Engineer: The target is an HTH marR-type domain-containing protein from Neomicrococcus.

Target sequence: MEVDYSVNPASASGPNDPSAYRPDPQAFALINALQKFTIASDHYAQLVGGNNKMMQRDMYALRAIMQGSLAGESLSPTDLAKAVNLSTPATTALIDRLVKSGHVTRRASETDRRRVVLEATPKAAEDGRRMFMPLAMSLMTVIDRYSPEQIALLTEFISEAVDAVHRSAEASKVEE

Starting minibinder: SSGIVRKNVKDPGDQFFLLELLIKYAKEKGNDEAAEKLEELKERFEENGFKMTDDMIDELEDLYDEARQ

All structures and effects on binding here are computed, not measured.

What do the binder edits Asn8Phe and Phe50Tyr do together?

Analyst: Asn8, in helix 1, grazes target Thr155, and loop residue Phe50 rests on target Leu70. The pair gives a predicted gain and becomes the baseline. Phe8 lies across target Thr155, Glu156 and Ser159, while Tyr50 keeps the leucine contact. Broader packing may help, though neither edit is isolated.

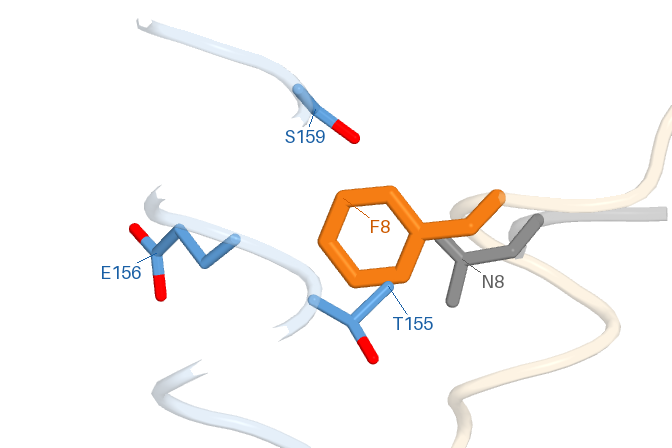
Asn8Phe is shown with the old side chain gray, the new one orange, and target Thr155, Glu156 and Ser159 blue. Throughout, dashed lines are the polar contacts of just the one model drawn; a bond that most other predictions lack is treated as absent in the text.

Engineer: What about Phe17Val with Lys24Ser, in helix 2?

Analyst: Phe17 touches target Met133 and Ala136, and Lys24 lies against target Met133 and Met137. This design underperforms in silico. Val17 has no lasting contact, Ser24 keeps only Met137, and binder Leu21 loses that methionine. Both replacements are probably too short to cover this nonpolar patch.

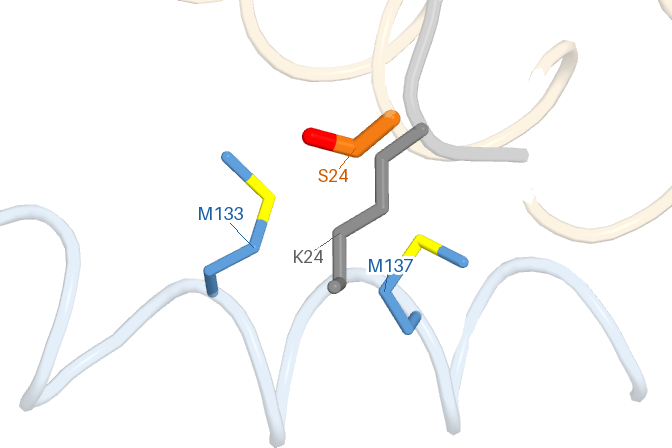
Lys24Ser is shown with target Met133 and Met137.

Engineer: And Phe17His with Glu28Arg?

Analyst: Phe17 sits on that same patch, and Glu28, further along helix 2, touches target Met137. The modelled interaction gets weaker. Arg28 retains its contact but His17 finds no steady partner, suggesting that a polar ring suits the patch poorly.

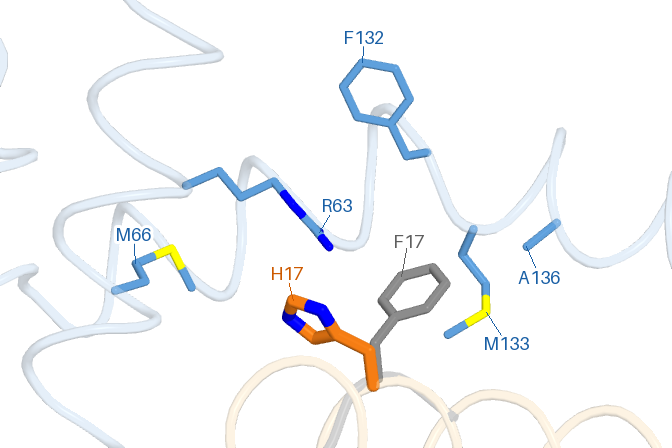
Phe17His appears with target Arg63, Met66, Phe132, Met133 and Ala136.

Engineer: How does Phe17Leu fare alone?

Analyst: Replacing the ring that meets target Met133 and Ala136 brings a predicted loss. Leu17 holds neither, and binder Leu21 slips off Met133. Hydrophobicity alone seems insufficient without the ring's reach and flat face.

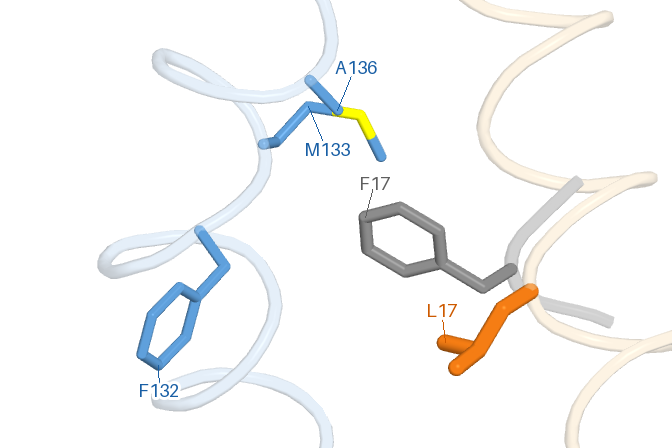
Phe17Leu is drawn with target Phe132, Met133 and Ala136.

Engineer: What does Asp14Pro do?

Analyst: Asp14, in helix 2, forms a salt bridge with target Arg63. The edit is predicted to weaken binding. Pro14 only brushes target Gln67, although binder Pro12 gains target Leu70. Losing the charge pair is the likely cost, and proline may also strain the helix.

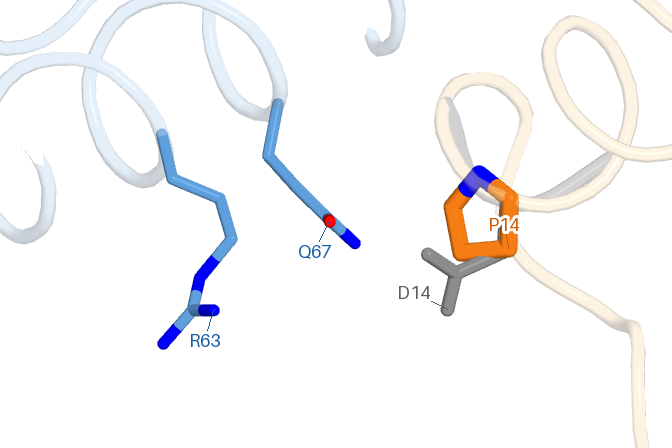
Asp14Pro is shown with target Arg63 and Gln67.

Engineer: And Tyr25Leu?

Analyst: Tyr25, in helix 2, covers target Met137, Met140 and Asp144, hydrogen bonding to the aspartate. The design comes out behind in the prediction. Leu25 reaches only Met137, so the ring's breadth, its hydroxyl or both probably matter.

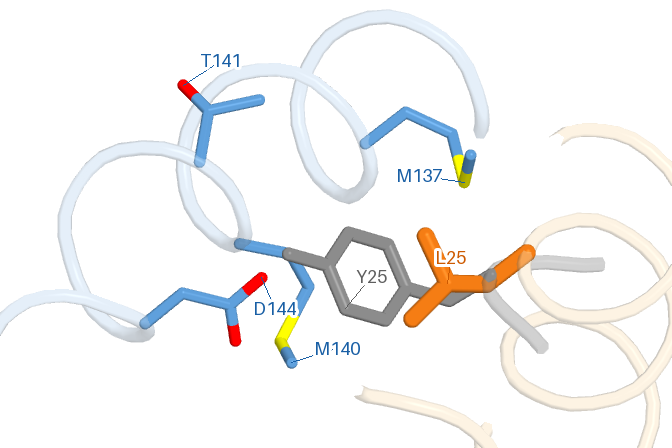
Tyr25Leu appears with target Met137, Met140, Thr141 and Asp144.

Engineer: What happens with Phe16Lys?

Analyst: Phe16, also in helix 2, hardly meets target Arg129. The edit outperforms in silico and joins the baseline. Lys16 sits near that arginine, a like-charge pairing that cannot explain the gain. The benefit may be indirect: binder Asp11 now bridges to target Arg63 and touches target Gln67, while binder Pro12 meets target Leu70.

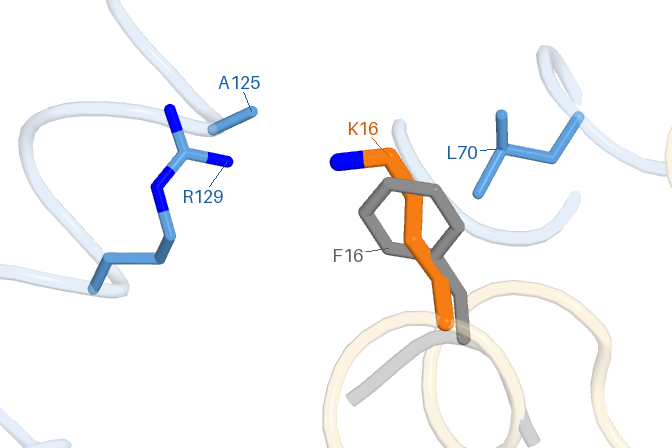
Phe16Lys is drawn with target Leu70, Ala125 and Arg129.

Engineer: How about Phe17Gln with Arg68Glu?

Analyst: Phe17 now contacts target Phe132, Met133 and Ala136. Arg68, in helix 4, touches target Met140, pairs with target Asp144 and hydrogen bonds to the target backbone at Ile143 and Tyr146. The predicted loss is large, and no reliable bound arrangement emerges, so new contacts are unknown. Plausibly, removing the ring while placing a negative charge near Asp144 undermines two anchors at once.

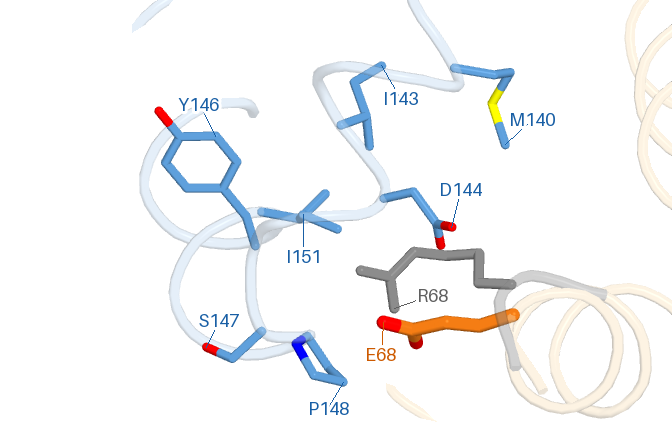
Arg68Glu, laid onto the earlier design's pose, is shown with target residues including Met140, Ile143, Asp144 and Tyr146.

Engineer: And Glu43Lys?

Analyst: Glu43, in helix 3, has no regular target partner. Predicted binding is about the same, so the baseline stays. Lys43 has no partner either, which probably explains the tolerance.

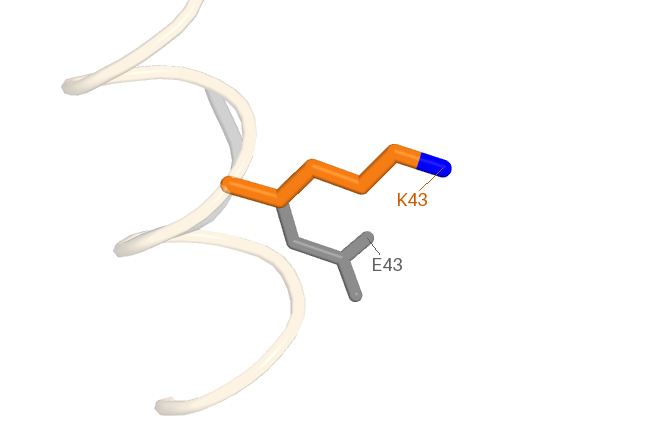
Glu43Lys is shown with no target residue close enough to draw.

Engineer: What do Pro12Asp and Lys29Arg do?

Analyst: At opposite ends of helix 2, Pro12 touches target Leu70 and Ala71, and Lys29 pairs with target Asp144. The modelled interaction weakens. Arg29 preserves its salt bridge, but Asp12 makes no stable contact. Binder Lys7 and Asp11 lose their bridges to target Glu156 and Arg63, and binder Gly13 loses its hydrogen bond to target Gln67. A charge facing nonpolar residues is the likelier cause, though the edits are not separated.

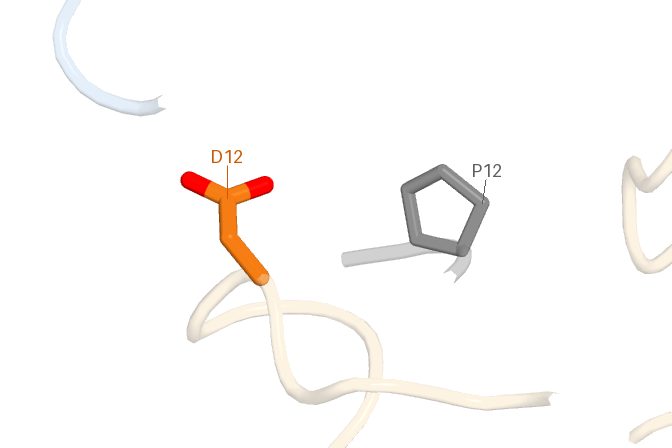
Pro12Asp is shown with the old binder laid onto the new pose and no target residue near enough to draw.

Engineer: What about Gly13Leu?

Analyst: Gly13, in helix 2, offers just a backbone hydrogen bond to target Gln67. The edit is predicted to strengthen binding and is carried forward. Leu13 keeps that bond and nestles against target Arg63, Met66, Gln67 and Leu70. Filling this space apparently outweighs losing binder Asp11's bridge to Arg63 and binder Asp14's hydrogen bond to Gln67.

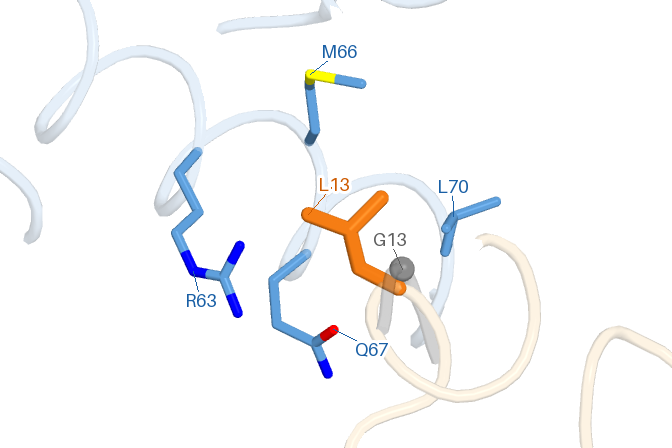
Gly13Leu appears with target Arg63, Met66, Gln67 and Leu70.

Engineer: And Lys24Glu?

Analyst: Lys24 lies along target Met133 and Met137. The prediction is essentially level, and lysine stays. Glu24 touches only Met137, so neither the positive charge nor this position's contact with Met133 seems essential.

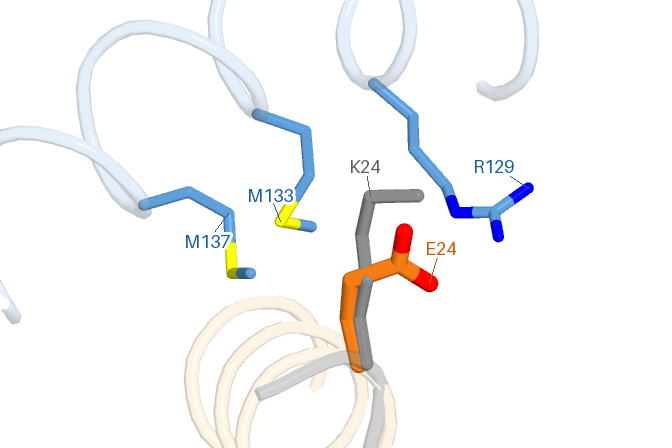
Lys24Glu is drawn with target Arg129, Met133 and Met137.

Engineer: How do Phe8Arg and Tyr50Leu fare?

Analyst: Phe8 covers target Thr155, Glu156 and Ser159, and Tyr50 touches target Leu70. The pair underperforms in silico. Leu50 keeps its contact. Arg8 retains Ser159 and bridges to Glu156 but leaves Thr155, while binder Lys7 loses its own bridge to Glu156. Trading one bridge for another at the expense of packing may be the cost, despite new bonds from binder Asp11 to target Arg63 and Gln67. Either edit could contribute.

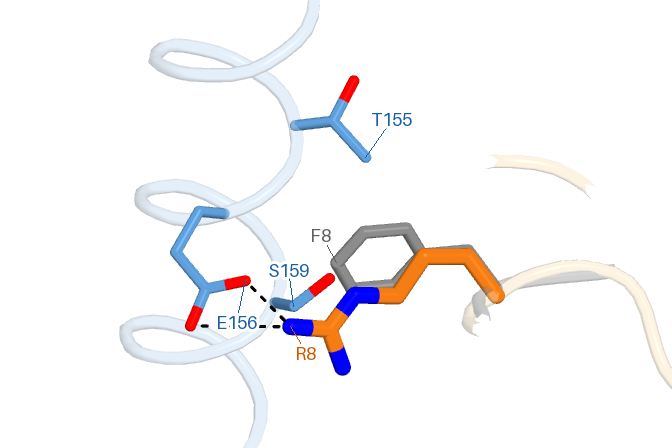
Phe8Arg is shown with target Thr155, Glu156 and Ser159.

Engineer: What does Glu46Lys do?

Analyst: Glu46, in helix 3, makes no persistent target contact. The modelled interaction is roughly unchanged, and the edit is not kept. Lys46 likewise engages nothing, so its charge probably matters little.

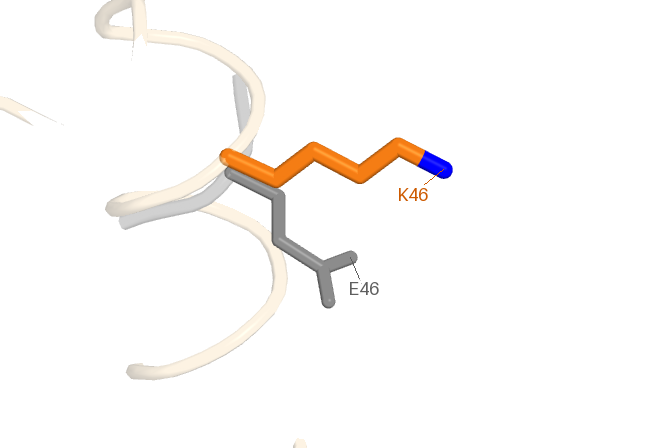
Glu46Lys appears with no target residue within drawing range.

Engineer: And Asp11Glu?

Analyst: Asp11, in the loop before helix 2, leans on target Gln67. The design about ties in the prediction, leaving the baseline alone. Glu11 makes the same contact, its extra length apparently adding nothing here.

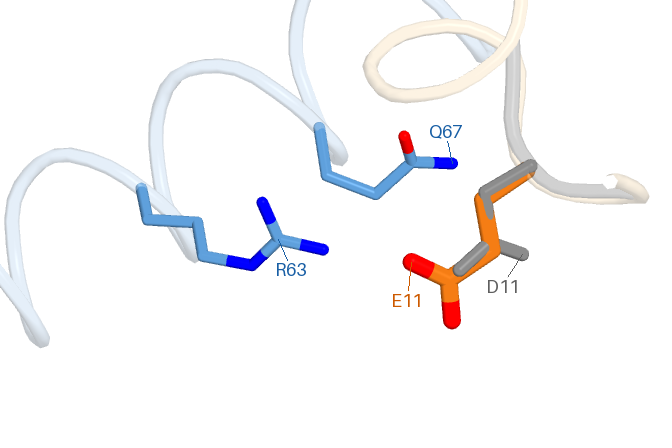
Asp11Glu is drawn with target Arg63 and Gln67.

Engineer: What about Asp11Glu with Ile57Ala?

Analyst: Asp11 touches target Gln67, while Ile57, in helix 4, has no steady target partner. The pair comes out ahead in the prediction and becomes the baseline. Glu11 adds a salt bridge to target Arg63, binder Tyr64 gains target Met140, and binder Ile4 trades target Ile151 for Thr155. Ala57 stays off the interface. Since Asp11Glu alone is neutral, Ile57Ala seems to matter, alone or in combination, perhaps by letting the helices settle differently.

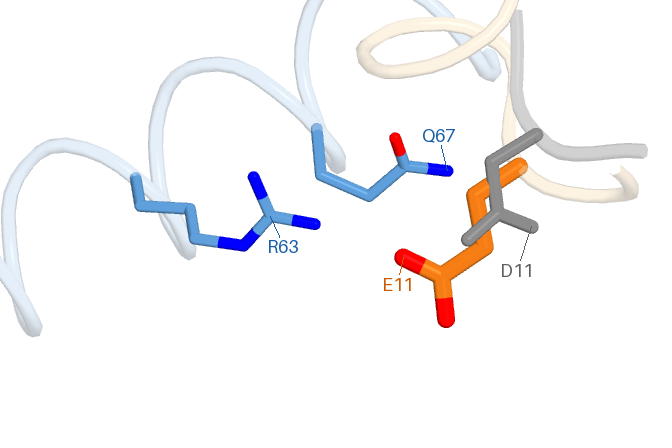
Asp11Glu, in the paired design, is shown with target Arg63 and Gln67.

Engineer: Which design is best overall?

Analyst: That one, with a large predicted gain over the start. It carries Asn8Phe, Asp11Glu, Gly13Leu, Phe16Lys, Phe50Tyr and Ile57Ala.

Final sequence: SSGIVRKFVKEPLDQKFLLELLIKYAKEKGNDEAAEKLEELKERFEENGYKMTDDMADELEDLYDEARQ

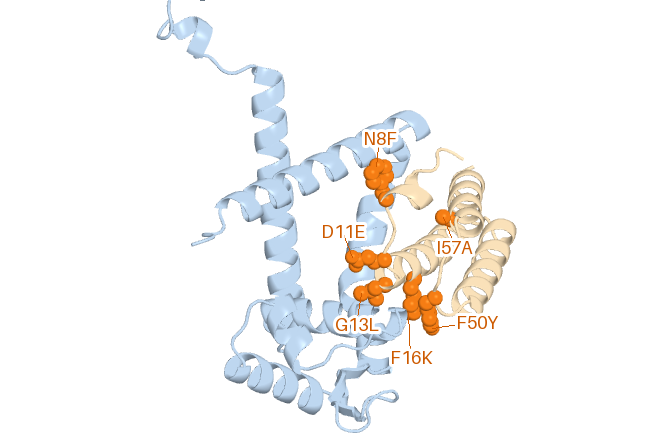
The final complex shows the target in pale blue and the binder in pale orange, with side chains that differ from the start as orange spheres.

Engineer: What does this target want from a binder?

Analyst: The predictions favor a nonpolar face on helix 2. Binder Leu13 fills the space by target Met66 and Leu70, while binder Phe17, Leu21 and Tyr25 cover the methionine-rich strip from target Phe132 to Met140. On the flanks, binder Phe8 lies by target Thr155, and binder Tyr50 by target Leu70.

Around that face, they favor acidic binder residues at 11 and 14 for target Arg63 and at 20 for target Arg129, with binder Tyr25 and Arg68 donating hydrogen bonds around target Asp144. Charge reversals look tolerable at binder positions 24, 43 and 46. The predictions argue against smaller or polar residues at 17, leucine at 25 and proline at 14, and, from paired edits only, against arginine at 8 or acidic residues at 12 and 68.